Researcher: The target is a bacterial acetyltransferase of the GNAT family.

Target sequence: MQIKPCTLLDDKTISELIEIWDKAVRSSHFFLSEKDIAFFKPLICNQYFKAVKLFVIHDEYNKIAAFLGLSDHMVEMLFVHPAQQGKGYGSALLEFAYTKKGIGRVDVNEENQQGLNFYLNKGYEIIGRDEFDPQRKAFPILHLKKA

Starting minibinder sequence: SRESSISDEDRQAIIADLEALRPAMGRMTPASALDAQLRILAIAESRVRDPNSLDAEDIRHHRALIRKLKRSPRATGRDVMFLFLLIYRHFKHR

Structure prediction before any mutation:
């Protein structure tokens, strides 16, 4: 399992990244129509992937199976192709972010129990919670830091 | 690119507003957080020099999606943050 920086975004690489993004978005954000997703794809490909430092894991067929996007201070993206889940790719990318890049911060909505549990199982701790008035039915964001 | 339809000064002001909003959204209702995003985007749209530019079209589409999410009975905090990050990236890296 080798993690490689993705510094050249040629058409093949972009096509593989956007497929993973597409599958993740469809499974997570049900308010989006097919037309909404098609509208965003050029923006994601031309701007969003270029806005972060990208790192990828290839499978045995040399296809991108998972990717990590980092800002200067946080994990911004962590995506695993649905067909490649359960192979430790997400864990490897998250560990790489901390041990090789010094980045151990991530935000997660409290409602996202699967994501929260993944980070907690990897030794992240809740260091902040943006709650002020629960009567207003807020959607708290948990600020996590690797211990 | 820095050659967008919005001046560098206006773009930085919009980024600052979004950065101030980001930590506050977790303490807001989804509707209030989306309204705050709409207010910032209304300002951004008023600062576009060419209303037929890609910037203007992108802003109008983002505003339409925020309104669509506000009408959704299944809207989640993840949906609100998803739209915020798309908006933020639009200005941060244009």
């Amino acid at each position: 399992m080798q993690i490689k920086p993705c510094t050249l975004l040629d058409d093949k690489t972009i096509s593989e990244l956007i497929e993973i993004w597409d599958k993740a978005v469809r499974s997570s954000h049900f308010f989006l129509s097919e037309k909404d997703i098609a509208f965003f794809k050029p923006l994601i490909c031309n701007q969003y992937f270029k806005a972060v430092k990208l790192f990828v894991i290839h499978d045995e067929y040399n296809k991108i199976a998972a990717f990590l996007g980092l800002s200067d201070h946080m994990v911004e993206m962590l995506f695993v192709h649905p067909a490649q889940q359960g192979k430790g790719y997400g864990s490897a990318l998250l560990e790489f972010a901390y041990t090789k890049k010094g980045i151990g911060r991530v935000d997660v909505n409290e409602e996202n129990q699967q994501g929260l549990n993944f980070y907690l199982n990897k030794g992240y701790e809740i260091i902040g919670r943006d709650e002020f008035d629960p009567q207003r039915k807020a959607f708290p964001i948990l600020h996590l830091k690797k211990a | 690119s820095r050659e967008s339809s919005i001046s560098d000064e206006d773009r930085q002001a919009i980024i600052a507003d979004l950065e101030a909003l980001r930590p506050a959204m977790g303490r807001m209702t989804p509707a209030s957080a989306l309204d705050a995003q709409l207010r910032i985007l209304a300002i951004a749209e008023s600062r576009v020099r060419d209303p037929n530019s890609l910037d203007a079209e992108d802003i109008r589409h983002h505003r339409a999606l925020i309104r669509k999410l506000k009408r959704s009975p299944r809207a989640t905090g993840r949906d609100v943050m998803f739209l915020f990050l798309l908006i933020y990236r639009h200005f941060k890296h244009r």

Modeller: Every structure and binding outcome here is a computed prediction, not a measurement.

Researcher: Should the design with binder mutations S32E and R78D be considered a gain-of-binding variant?

Modeller: Yes, it is predicted to gain binding, and it becomes the incumbent, the design that further mutations build on. In binder helix 2, S32 has no steady partner, whereas E32 forms a salt bridge with target R136. In helix 4, R78 hydrogen-bonds to target S28 and, through its backbone, E111. The shorter D78 trades those bonds for ones to target N109 and N112, whose amides suit a carboxylate. Either mutation could account for the gain.

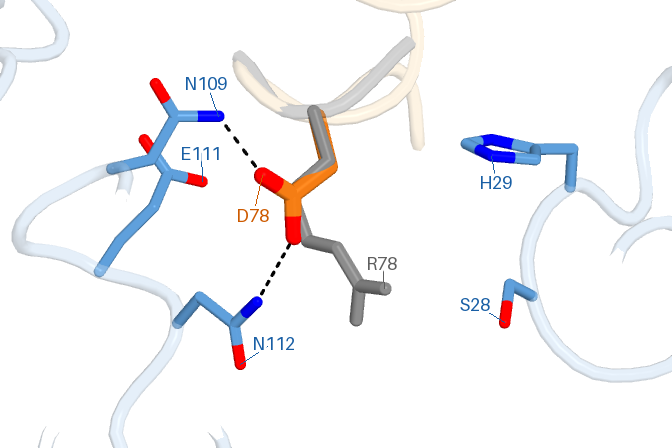
Binder R78D near target S28, H29, N109, E111 and N112, with the old side chain gray, the new one orange and target residues blue. Only one of the repeated predictions is pictured each time, with dashes for its possible hydrogen bonds; the description keeps to bonds found in a majority of the models.

Researcher: How would you classify the effect of P30W on affinity: enhancing, neutral or detrimental?

Modeller: Strongly detrimental in the prediction, so the incumbent stays. Both proline and tryptophan at this helix 2 position rest against target F139. Elsewhere, binder R22 and R27 gain salt bridges, while D78 loses its contact with target N109 and its hydrogen bond to N112. Replacing a compact, rigid proline with a bulky ring may shift how the binder sits.

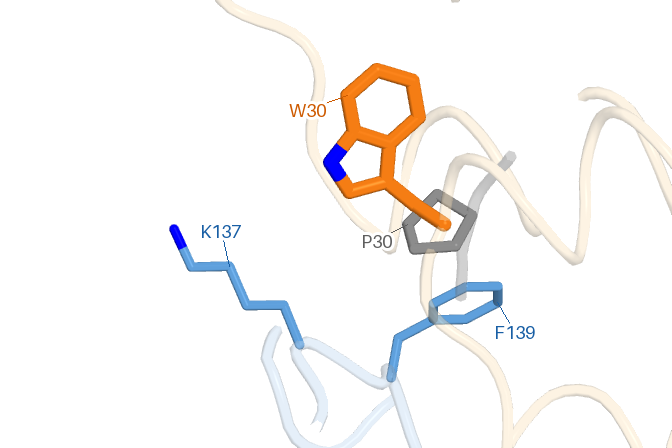
Binder P30W beside target K137 and F139.

Researcher: Does the R89F variant still hold onto the target as well as before?

Modeller: No, it is predicted to hold on less well, and it is dropped. In the incumbent, R89 of helix 4 lies against target Y48. Phenylalanine keeps that contact and also reaches target A51, V52 and E76, while binder D78 loses touch with target N109. The rigid aromatic ring may fit this spot awkwardly despite touching more of it.

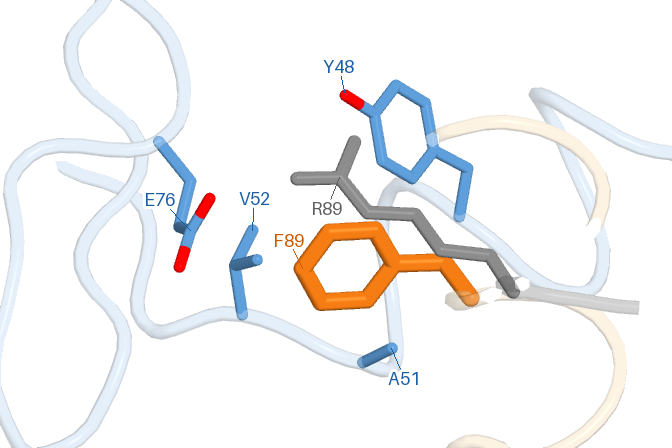
Binder R89F with target Y48, A51, V52 and E76.

Researcher: Do L69Y and H93M together make a gain-of-binding variant?

Modeller: No, predicted binding falls sharply, and neither is kept. In the incumbent, L69 of helix 3 meets target F31, and H93 of helix 4 meets target A51. The mutant cannot be placed on the target with confidence, so there are no new contacts to interpret and no way to divide the blame.

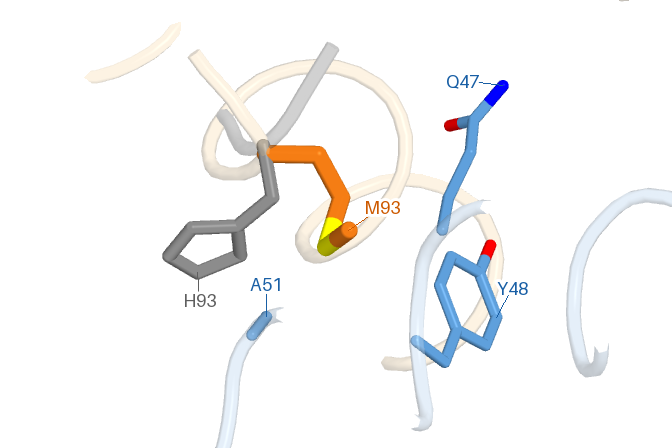
Binder H93M with target Q47, Y48 and A51.

Researcher: Is D58V enhancing, neutral or detrimental for affinity?

Modeller: Enhancing, by the prediction, and this design becomes the incumbent. D58 in binder helix 3 puts a charge against target F39. Valine keeps that contact and adds target L43, and a nonpolar side chain plausibly suits this greasy patch better. Binder R22 also gains a salt bridge with target D107, while binder D78 loses its contact with target N109.

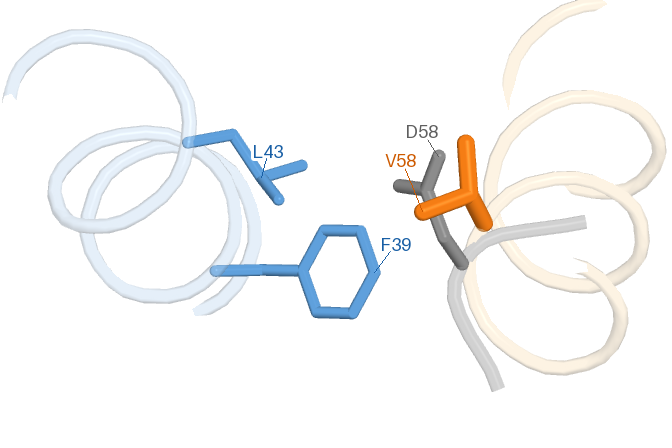
Binder D58V beside target F39 and L43.

Researcher: With V80K and R89T, does the binder hold on as well as before?

Modeller: No, its modelled hold is weaker, so both are discarded. In helix 4, V80 sits against target F139, which lysine only grazes. T89 still meets target Y48 but lacks the salt bridge that R89 makes with target E76 in this incumbent, and binder R22 takes up that partner. Binder M25 and A33 also come away from F139. Poorer coverage of that ring may contribute, but the mutations cannot be judged separately.

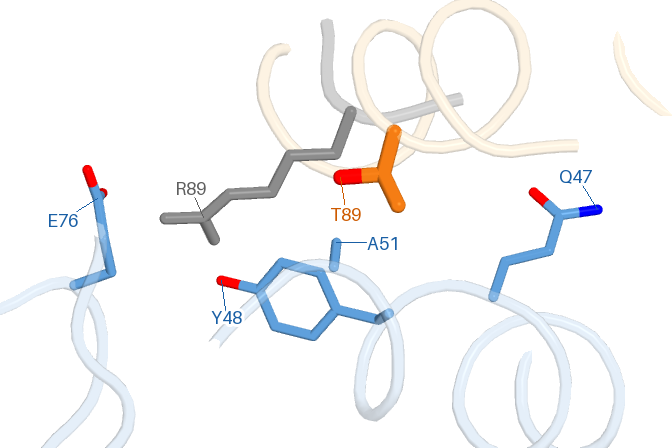
Binder R89T with target Q47, Y48, A51 and E76.

Researcher: Should E32K with H61M count as a gain of binding?

Modeller: No, the pair is predicted to lose binding, and the incumbent stands. K32 puts a positive charge near target R136, where E32 has a salt bridge. In helix 3, M61 keeps the contacts of H61 with target F39 and F40 but loses its hydrogen bond to D36. Both changes remove a favorable polar pairing, so either or both could be responsible.

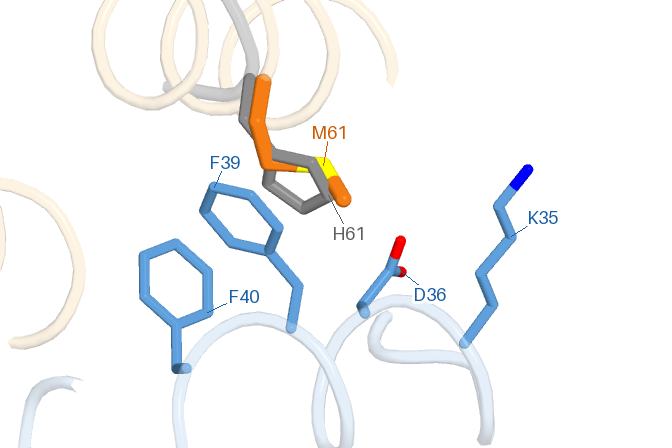
Binder H61M near target K35, D36, F39 and F40.

Researcher: How do you classify the effect of D79L on affinity?

Modeller: Detrimental by a large predicted margin, so D79 stays. This helix 4 aspartate hydrogen-bonds to target H29 and touches F31. Leucine contacts target H29, F30 and F31 but cannot make the hydrogen bond, and neighboring binder D78 loses its bond to target N112. The likely reading is that extra nonpolar contact cannot replace a specific polar anchor on this loop.

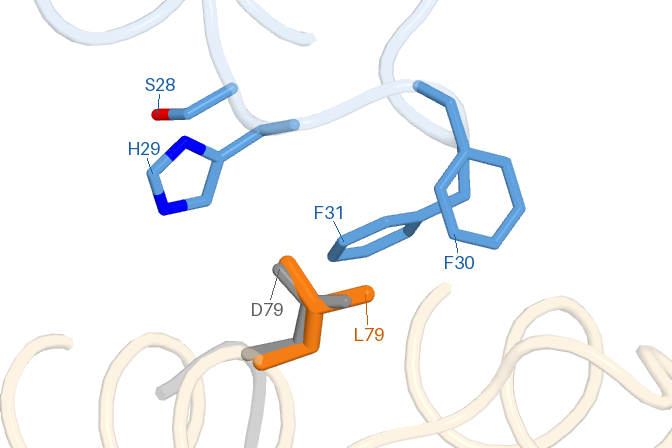
Binder D79L beside target S28, H29, F30 and F31.

Researcher: Does the design with A33L and E57Q hold onto the target as well as the incumbent?

Modeller: Yes, about as well in the prediction, and the incumbent is retained. In helix 2, L33 touches target F139 as alanine does. In helix 3, Q57 settles against target F39, which E57 only brushes. Binder M25 gains a backbone hydrogen bond with F139, and binder M81 also reaches that residue, yet these additions bring no clear benefit.

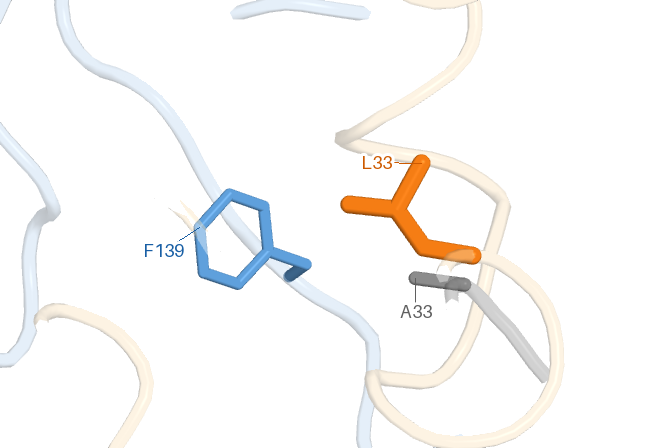
Binder A33L next to target F139.

Researcher: Is F82L a gain-of-binding mutation?

Modeller: No, its predicted effect is neutral, and F82 stays. From helix 4, the phenylalanine nestles among target W21, V25, H29 and L32, while leucine reaches only H29. Giving up that much hydrophobic contact looks costly, and the contacts do not explain why it is tolerated.

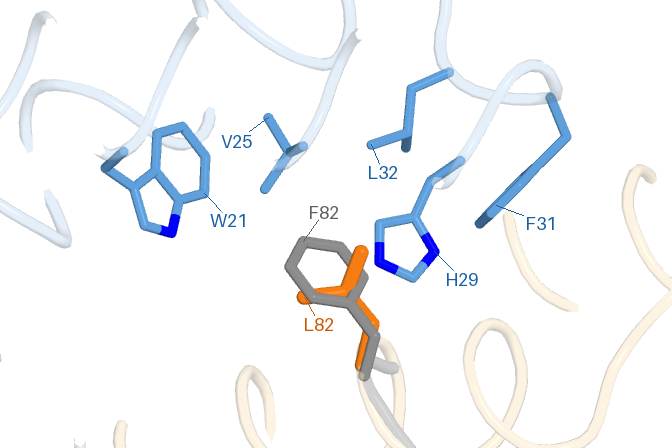
Binder F82L among target W21, V25, H29, F31 and L32.

Researcher: Is A33L combined with H62N enhancing, neutral or detrimental?

Modeller: Neutral for computed affinity, so neither is carried forward. L33 again meets target F139, and N62 in helix 3 lies against target F40 as histidine does. Binder M25 and M81 again add contacts with F139, and M25 also reaches target I141. With both A33L designs level, extra bulk at position 33 seems to offer little, though its partner mutations could mask an effect.

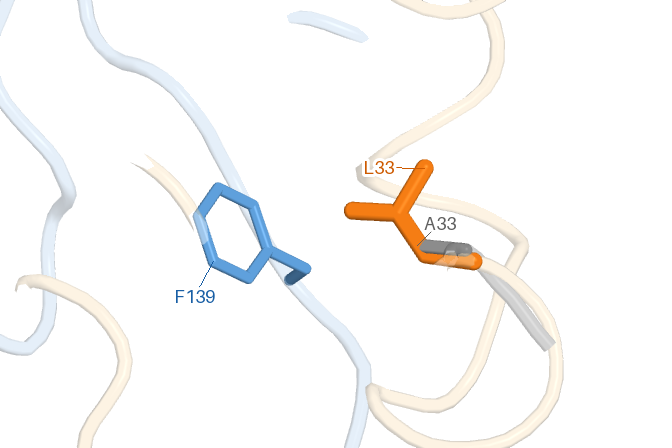
Binder A33L with target F139.

Researcher: Does the R89L variant still hold on as well as before?

Modeller: Yes, and it is predicted to hold on far better, making it the incumbent. R89 touches target Y48 and pairs with E76. Leucine gives up the salt bridge and fits against target Y48 and A51. Elsewhere, binder R22 pairs with E76, the binder P23 backbone bonds to target H143, and binder M25 moves from target F139 to I141.

The R22 pairing also appears with F89 and T89, so it cannot explain the gain alone. My inference is that shape matters: leucine may fill a space where phenylalanine is too bulky and threonine too small or polar, although threonine is seen only alongside V80K.

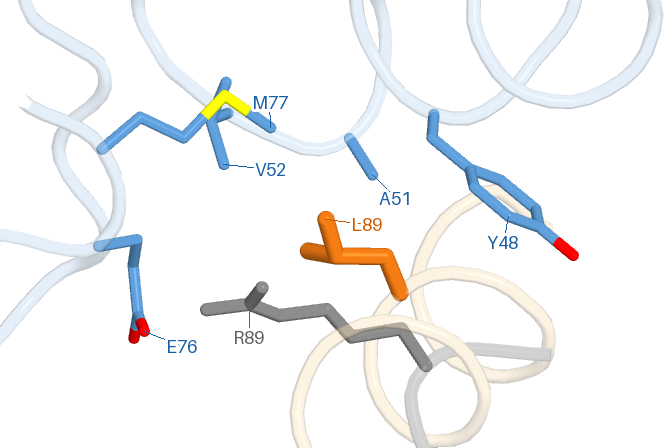
Binder R89L with target Y48, A51, V52, E76 and M77.

Researcher: Should P23R be considered a gain-of-binding variant?

Modeller: No, modelled binding is about the same, and proline stays. P23 in helix 1 makes a backbone hydrogen bond to target H143, whereas arginine hardly reaches that residue. This suggests the bond is dispensable.

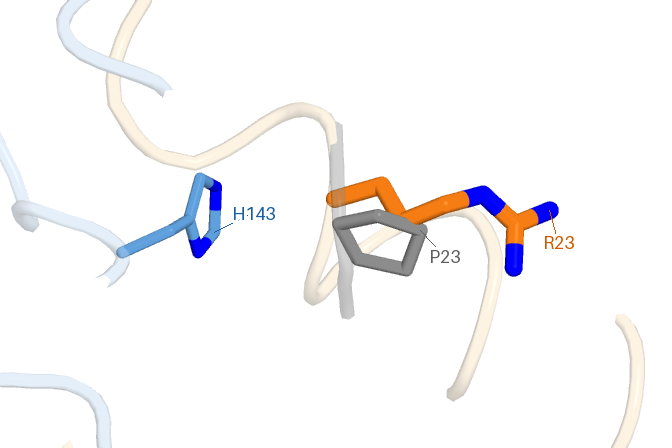
Binder P23R near target H143.

Researcher: Which way would you classify the effect of D78Q on affinity?

Modeller: Detrimental in the prediction, so aspartate is kept. In this incumbent, D78 rests against target N109. Glutamine instead touches and hydrogen-bonds to target N112. Meanwhile, binder R22 loses its salt bridge with target D107, and binder P23 and L85 lose their contacts with target H143 and E76, respectively. The longer, neutral side chain may win a local bond at the expense of the wider fit.

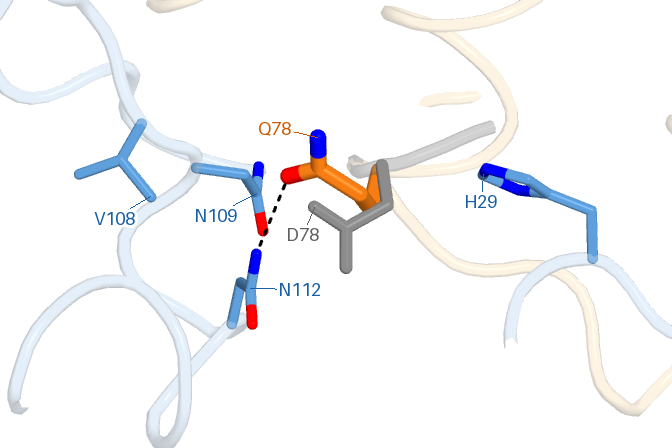
Binder D78Q beside target H29, V108, N109 and N112.

Researcher: Does the R27V variant hold onto the target as well as the incumbent?

Modeller: Yes, it is expected to hold on about as well, and the incumbent is unchanged. R27 in helix 1 only skims target G128 and R136. V27 makes a backbone hydrogen bond to R136, which needs no particular side chain, so this position appears peripheral.

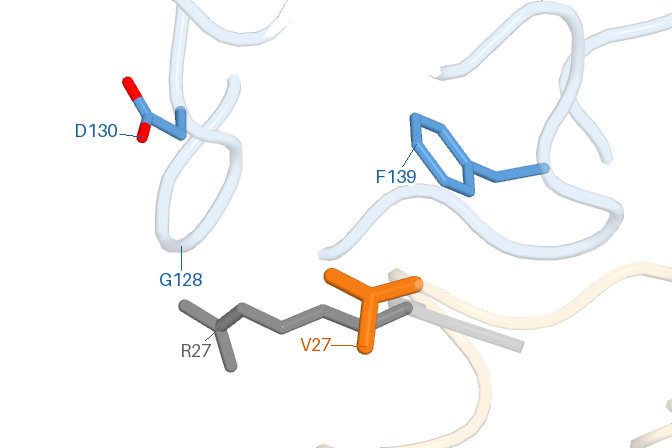
Binder R27V with target G128, D130 and F139.

Researcher: Which design ranks highest overall?

Modeller: The one carrying S32E, D58V, R78D and R89L. Its predicted binding is far better than that of the starting design, and its interface is modelled with confidence.

Final sequence: SRESSISDEDRQAIIADLEALRPAMGRMTPAEALDAQLRILAIAESRVRDPNSLDAEVIRHHRALIRKLKRSPRATGDDVMFLFLLIYLHFKHR

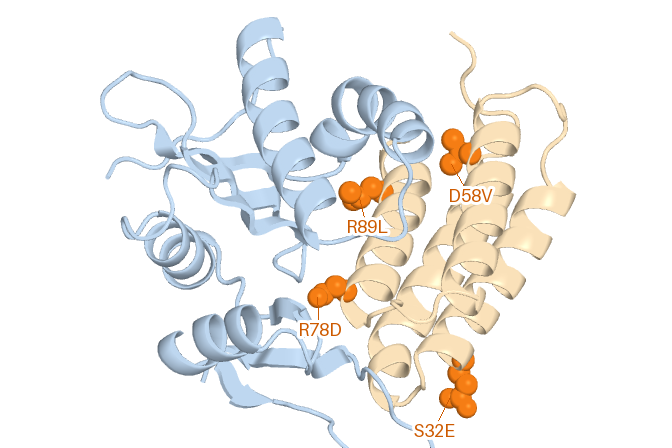
The whole final complex, with the target pale blue, the binder pale orange and the side chains that differ from the start as orange spheres.

Researcher: What does this target want from a binder?

Modeller: The predictions favor nonpolar side chains of suitable size against the target's helical surface. The clearest cases are leucine at binder position 89, against target Y48 and A51, and valine at 58, against target F39 and L43. Binder L65, L69, L83 and L86 extend that hydrophobic face over target F31 and F40, though their individual contributions are untested.

Along the target's loops, the predictions favor particular polar residues: aspartate at binder 79 for target H29, and aspartate over glutamine at 78, near target N109. Glutamate at binder 32 for target R136 and histidine at 61 for target D36 also look useful, on the weaker evidence of paired mutations. Binder positions 23, 27, 33, 57, 62 and 82 tolerate the substitutions tried.

The predictions argue against tryptophan at binder 30, leucine at 79 and phenylalanine at 89, and against the pairs L69Y with H93M, V80K with R89T, and E32K with H61M. They favor matching each patch in shape and polarity over simply touching more of the target.